# Minibinder mutations against a DM2 domain-containing protein

The target is a DM2 domain-containing protein from Mesangiospermae.

Target sequence: MATISRVFGACRVLMAKAATTPAATATGKEGKGILKLVRVSPPLASFSGETELSRATAVKKVWEYVKLHNLQNPLNKREIQCDDKLKAIFAGKDTVGITEVMKLLSPHFPKAV

Starting binder: SSPEEDENRKDLLELVAAVPDASAKAAEAIKARIRRILRATPSLRSVLREMRRVNKDSPAVVEVARDVLNS

Predicted structure:
């Protein structure tokens, strides 16, 4: 108890946020009703290494990739500078905004109801 | 931006991405979580407004963003 309050900024959300979202975190954070796995397009499957993804997981994997490869513009964190792999799933664009990612991923998912 | 702001921005983007497939119950949980993020990091309201605009072809995203931004 006391230890947790002394690490006020660290224990509540950082553990879940900082972790590479293991299956337990994905289940706990997104819930069963929002983690709908669907078959995705071949380009997205190739990028992600998975043949089925939820939209939330696809966005998460793009962000993990962007951070791993330092693809954010350091002068404008809202801009992603696409490498060849991101261009393959983002219609060949050289740059995309962070708010555009889910929109640009949508064609790789089947049409929802 | 702070490490907390960066993490909250990431969480916001992932939560909004979950909206199109969410049940009504899940959408309410998503909105509650987004409201908490915006209370902690008010600067992210502009990101949510932009996501509403950019994703205007998703009625579910527009509705969630509207409900959160008007509350």
């Amino acid at each position: 108890m006391a230890t947790i309050s002394r690490v006020f900024g660290a224990c509540r959300v950082l553990m879940a946020k900082a972790a590479t979202t293991p299956a337990a975190t994905a289940t706990g954070k997104e819930g069963k009703g929002i983690l709908k796995l669907v078959r995705v397009s071949p380009p997205l499957a190739s990028f992600s290494g998975e043949t089925e993804l939820s939209r939330a997981t696809a966005v998460k994997k793009v962000w993990e990739y962007v951070k791993l490869h330092n693809l954010q513009n350091p002068l404008n964190k809202r801009e992603i500078q696409c490498d060849d792999k991101l261009k393959a799933i983002f219609a060949g664009k050289d740059t995309v905004g962070i708010t555009e990612v889910m929109k640009l991923l949508s064609p790789h998912f089947p049409k929802a109801v | 931006s702070s490490p907390e702001e960066d993490e909250n921005r990431k969480d916001l983007l992932e939560l909004v991405a979950a909206v199109p497939d969410a049940s009504a119950k899940a959408a309410e949980a998503i909105k509650a979580r987004i409201r908490r993020i915006l209370r902690a990091t008010p600067s992210l309201r502009s990101v949510l407004r932009e996501m509403r605009r950019v994703n205007k072809d998703s009625p579910a995203v527009v509705e969630v963003a509207r409900d959160v931004l008007n509350s």

All structures and binding outcomes described here are computed predictions, not measurements.

## Helix 1 and the surface around target V59

The first mutant combines E14M and A18Q, both in binder helix 1, and is predicted to be helpful. Binder E14 rests against target K60, whereas methionine keeps that contact and also reaches target A56 and V59. Q18 retains the alanine's contact with target I34 and adds target A56. Elsewhere, binder D6 settles against target W63, and binder P20 leaves target R55. A flexible, nonpolar methionine plausibly suits this largely hydrophobic patch, although neither mutation is tested alone. Both carry forward into the running best.

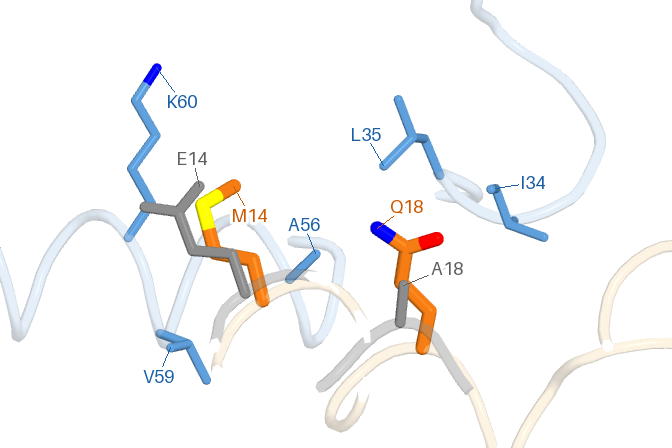
E14M and A18Q beside target I34, A56, V59 and K60, with old side chains in gray, new ones in orange and target residues in blue. Dashes in these pictures mark polar contacts in a single prediction; the description keeps to bonds found in a majority of the models.

P20A in helix 1, paired with V61I in helix 4, is predicted to be very harmful. The proline lies against target M102, but alanine only grazes target R55, and position 61 loses its faint touch on target M102. Binder M14, V16 and Q18 also lose contact with target V59, M102 and I34, respectively, though Q18 picks up target L35. Either mutation may be disturbing how helix 1 sits.

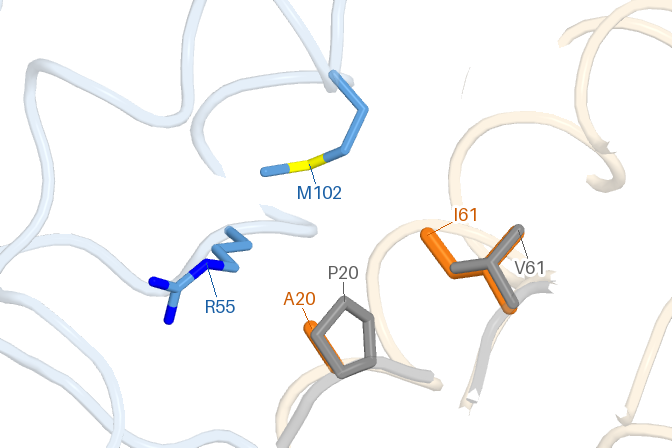
P20A and V61I, shown with target R55 and M102.

The combination of S23D, in a loop, and A27K, in helix 2, is predicted to be harmless. Neither position makes lasting contact with the target before or after, which probably explains why both accept a charge. With no gain, the running best is unchanged.

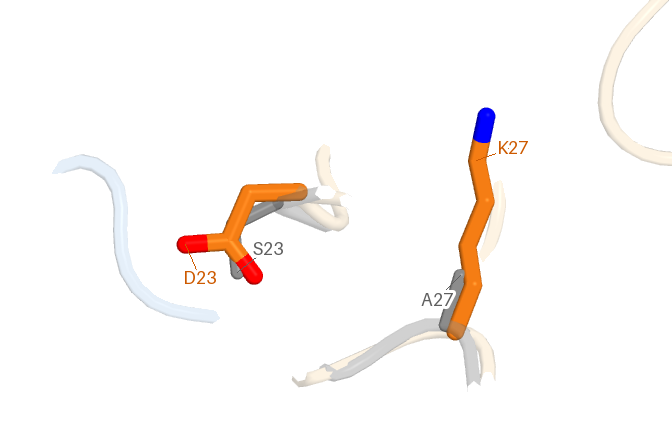
S23D and A27K, with no target residue near enough to draw.

Together, M14Q and A17E in helix 1 and N55D in helix 3 are predicted to be severely harmful. No reliable binding pose emerges, so we can reason only from the old contacts. Binder M14 covers target A56, V59 and K60, A17 meets target V59, and N55 meets target M102. Placing polar or charged groups against these mostly nonpolar partners could cost them their water without offering anything in return.

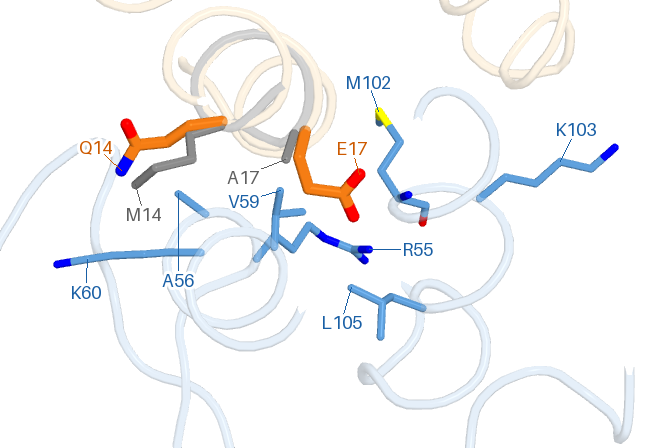
A17E and M14Q laid onto the earlier design's pose, near target A56, V59, K60 and M102.

Next come K10F and D21Q, toward opposite ends of helix 1, and the pair is predicted to be very harmful. In the running best, K10 lies against target W63 and D21 forms a salt bridge with target R55. The mutant cannot be placed on the target with confidence. Neutral glutamine cannot preserve the charge pairing, and a rigid ring may fit poorly where the flexible lysine was, but the two effects cannot be separated.

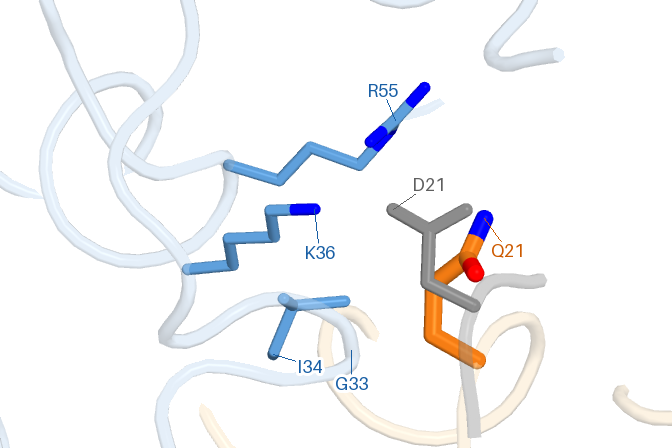
D21Q near target G33, I34, K36 and R55.

## The flanks at target I34, T99 and W63

A mutant carrying Q18V, A26Y and V54Q, in helices 1, 2 and 3, is predicted to be strongly harmful. Locally, little changes: position 18 still meets target I34 and A56, position 26 still meets target I34, and Q54 adds target T99 to the valine's contact with target E100. The losses lie farther off, where binder D6 leaves target W63 and binder L13 leaves target I98. The new side chains may nudge helix 1 out of place, but the contacts do not show which is responsible.

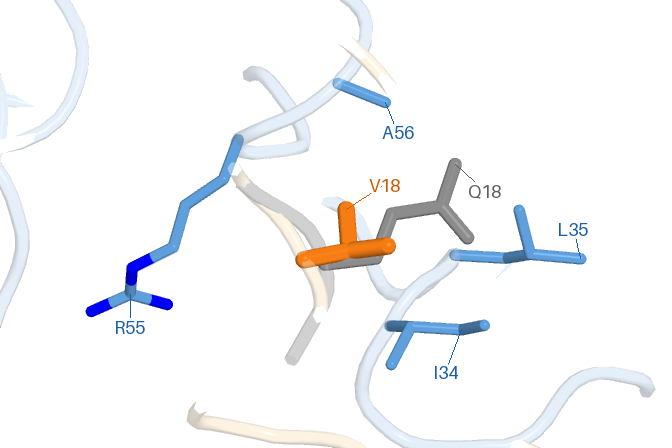
Q18V beside target I34, L35, R55 and A56.

D6R in helix 1, with E50D and M51R in helix 3, is predicted to be very harmful. Binder D6 ordinarily touches target W63 and forms a salt bridge with target K67, while E50 rests on target T99, and M51 on target T99 and M102. No dependable pose remains. Arginine at 6 would face a like charge, aspartate shortens the reach of position 50, and arginine at 51 brings charge to a methionine contact. Any of these could contribute.

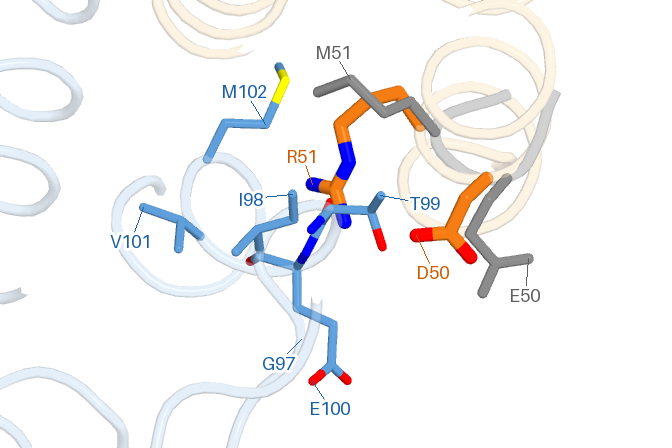
M51R and E50D laid onto the earlier design's pose, beside target I98, T99, E100 and M102.

## The central face of helix 1

For R9Y with A17R, the prediction is a very harmful change. Binder R9 lies along target W63 and I98, and A17 faces target V59, but the mutant has no trustworthy pose. A long, charged arginine seems a poor substitute for a methyl group against valine, though the tyrosine may share the blame.

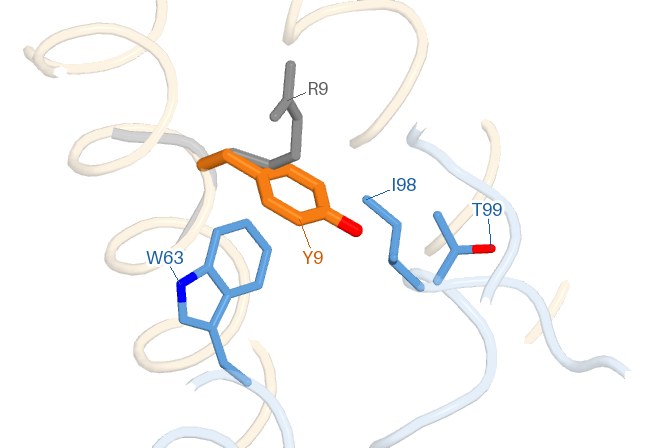
R9Y laid onto the earlier design's pose, near target W63, I98 and T99.

The pair D6E and A17E is also predicted to be very harmful, and the model cannot settle on a pose. D6E keeps the negative charge that pairs with target K67, although its extra length could disturb the fit against target W63. A17E adds both bulk and charge against target V59. That makes it the likelier cause, especially as every mutant so far with a charge at 17 loses its pose.

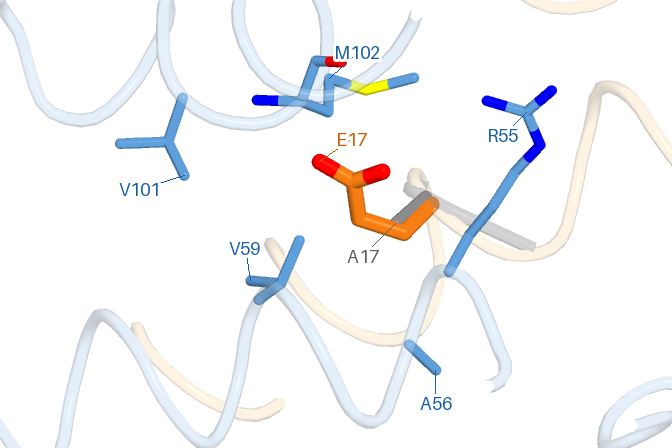
A17E laid onto the earlier design's pose, near target R55, A56, V59 and M102.

Combining R9M and Q18A in helix 1 with S23D in the loop is predicted to be helpful. Methionine at 9 keeps the contact with target W63 but gives up target I98. Position 18, back to its original alanine, keeps target I34 and drops target A56, while D23 stays clear of the target. The contacts alone do not explain the gain. One possibility is that removing a positive charge beside target W63 suits a surface that also carries lysines. This mutant becomes the running best, with M14 retained.

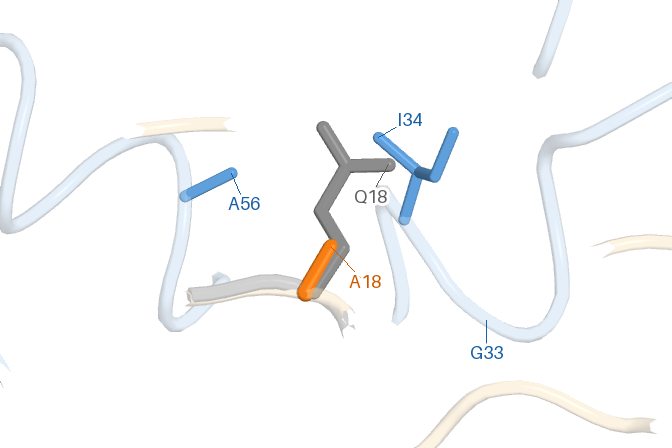
Q18A near target G33, I34 and A56, with the old binder laid onto the new pose.

D11S and A17L, both in helix 1, are predicted to be strongly harmful together. Position 11 loses a marginal contact with target C11. Leucine meets target V59 and M102, just as A17 does in the running best, but the binder shifts. Binder D6 no longer lies on target W63, instead pressing against target K67, and binder P20 and N55 leave target M102. Because leucine is nonpolar, this suggests that size matters at 17 as well as charge.

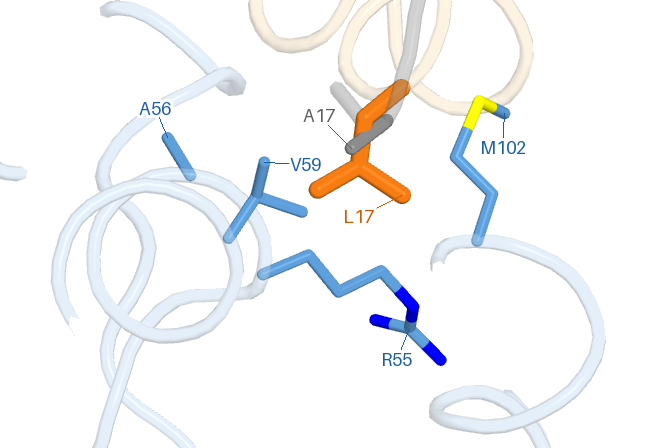
A17L among target R55, A56, V59 and M102.

## The periphery near target C11 and V13

D11N in helix 1, with A29R and R39K in helix 2, is predicted to be harmless. The faint contact between position 11 and target C11 disappears, and positions 29 and 39 remain away from the target. Binder V54 also loses its packing against target K103, at no evident cost. The running best stays, and the tolerance at 11 casts more suspicion on A17L in the preceding mutant.

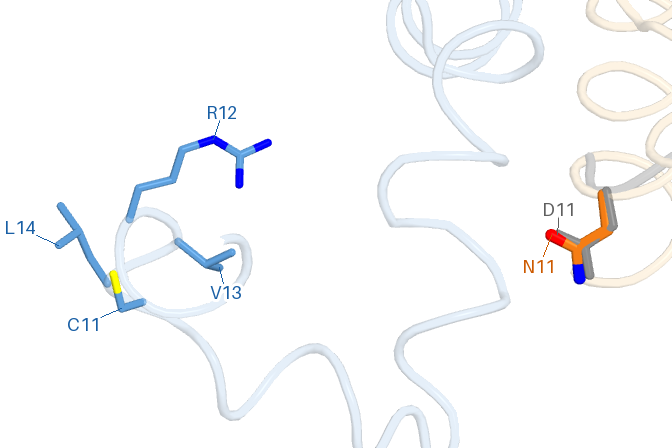
D11N near target C11, R12, V13 and L14.

The mutations M14Y, R33W and M51T, in helices 1, 2 and 3, are predicted to be very harmful as a set. The binder adopts a different pose. Its R33 only brushes target V13, but W33 lies against target W63, I98 and V101. Meanwhile position 14 abandons target A56 and K60, and position 51 abandons target T99 and M102. The tryptophan's new hydrophobic contacts apparently do not make up for the lost arrangement.

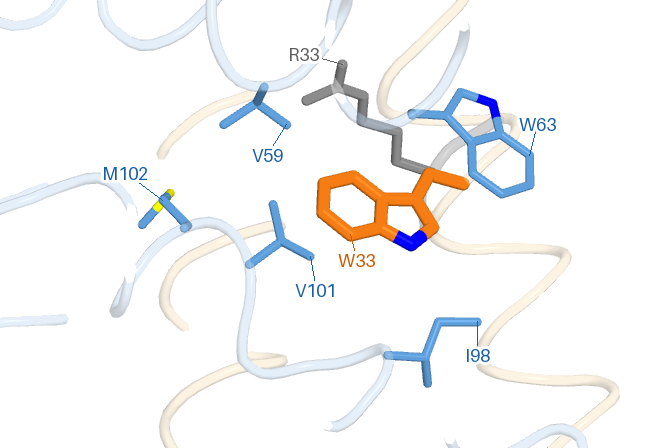
R33W near target W63, I98 and V101, with the old binder laid onto the new pose.

## Residues facing target M102 and their neighbors

With A17W and A18F, adjacent in helix 1, the change is predicted to be severely harmful. The alanines sit against target V59 and M102 (position 17) and target I34 (position 18), and their replacements yield no reliable pose. Two large rings probably leave the helix no room to approach. Position 18 has accommodated glutamine, whereas every enlargement at 17 has come with a large predicted loss.

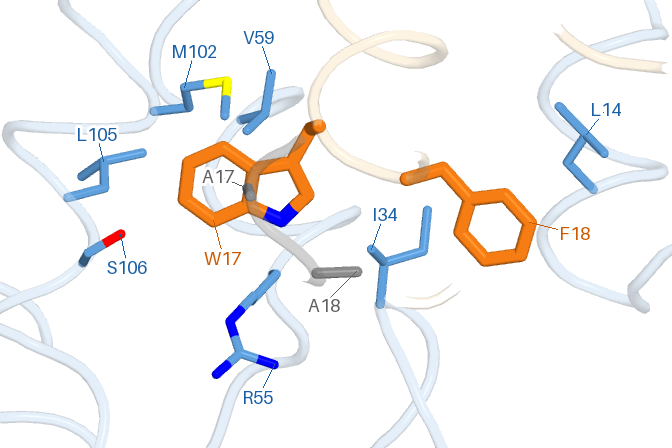
A17W and A18F near target I34, R55, V59 and M102.

D11G in helix 1 and A29G in helix 2 are predicted to be harmless as a pair. Only the slight touch of position 11 on target C11 is lost, and position 29 has no contact either way. Glycine tends to destabilize helices, but no penalty shows here. The running best is retained.

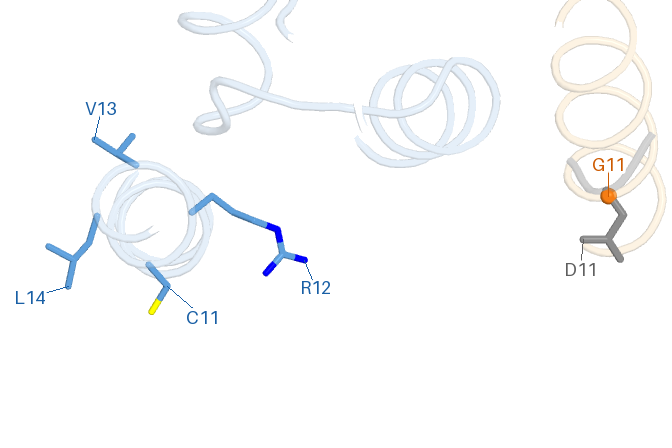
D11G near target C11, R12, V13 and L14.

V16A in helix 1, together with S46T and V54L in helix 3, is predicted to be harmless. The shorter side chain at 16 now only skims target M102. Threonine preserves the serine's hydrogen bond to target R78. Leucine keeps target E100 and the backbone hydrogen bond to target K103, while its packing moves from K103 to target T99. The pose shifts, and binder P20 and M51 leave target M102, so these individual contacts appear dispensable, or are offset here. The mutations are not carried forward.

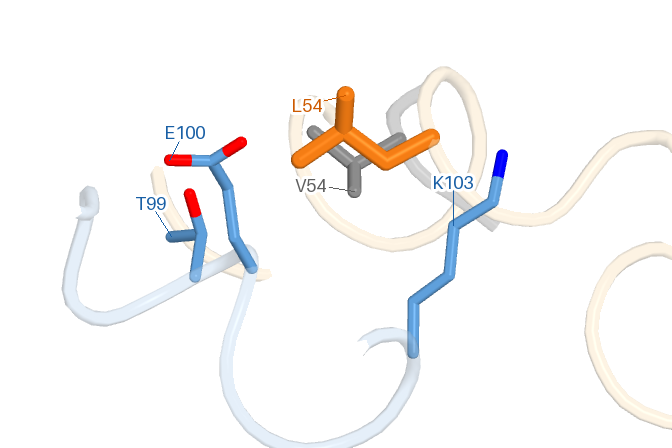
V54L beside target T99, E100 and K103.

## Around target W63 and K67

K10Y and L13I in helix 1, with R36Y in helix 2, are predicted to be very harmful. Tyrosine at 10 keeps target W63 and adds target K60, while position 36 stays out of contact. Leucine at 13 spans target W63 and I98, but isoleucine reaches only I98. As the binder shifts, its D6 leaves target W63 and trades its salt bridge with target K67 for one with target K77. Isoleucine branches closer to the backbone, so shape may matter here, though the ring at 10 could also displace the helix.

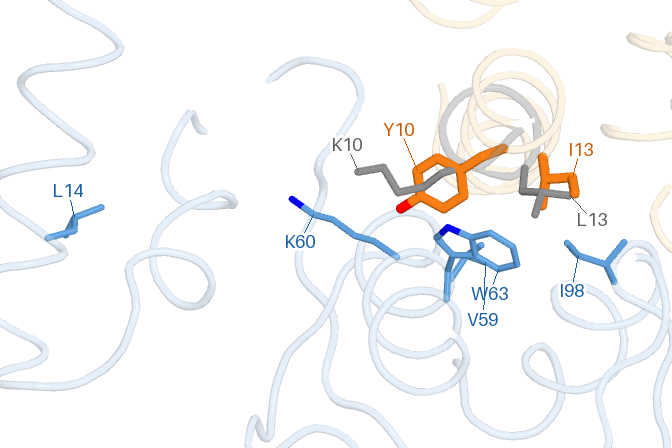
K10Y and L13I near target V59, K60, W63 and I98.

E7A, K10E and L13E, all in helix 1, are likewise predicted to be very harmful. Position 7 swaps a faint touch on target C11 for contact with target R6. E10 stays on target W63 and forms a salt bridge with target K67. E13 touches target V59 and hydrogen-bonds to target W63, but the leucine's packing on target W63 and I98 is gone. In the shifted pose, binder D6 loses target W63 and K67, and binder M14 loses target A56. The new polar bonds probably cannot repay the cost of a charge in a hydrophobic site.

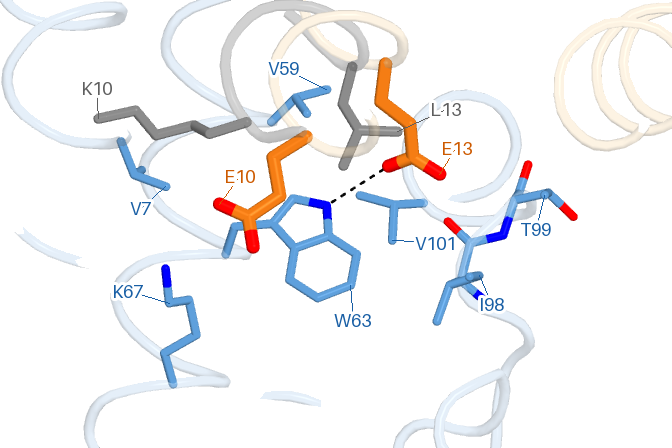
L13E and K10E near target V59, W63, K67 and I98.

## The interface as a whole

The best design overall carries R9M, E14M and S23D. It is predicted to bind much better than the starting binder, and its modelled interface is a confident one.

Final binder: SSPEEDENMKDLLMLVAAVPDADAKAAEAIKARIRRILRATPSLRSVLREMRRVNKDSPAVVEVARDVLNS

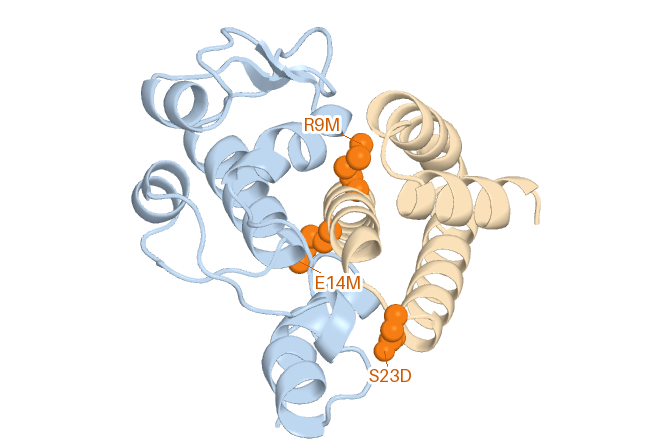
The final complex, with the target in pale blue, the binder in pale orange and side chains that differ from the start as orange spheres.

Because every mutant combines mutations, preferences at single positions remain inferences. The predictions favor a helix 1 that lies close along the target's hydrophobic surface: methionine at 9 and lysine at 10 against target W63, leucine at 13 between target W63 and I98, and methionine at 14 over target A56 and K60. They favor alanine at 17 against target V59 and M102, a modest side chain at 18 against target I34, and proline at 20.

Aspartates at binder positions 6 and 21 bracket this face, pairing with target K67 and R55. Helix 3 supports it, with E50, M51, V54 and N55 along target T99 to K103 and a hydroxyl at 46 for target R78. Binder positions 11, 23, 27, 29 and 39 appear tolerant, and 16, 46 and 54 accept conservative changes together.

The predictions argue against bulk or charge at 17, polar replacements at 13, 14 and 51, aromatic rings crowded into the helix 1 face, and changes that pull binder D6 away from target W63 and K67.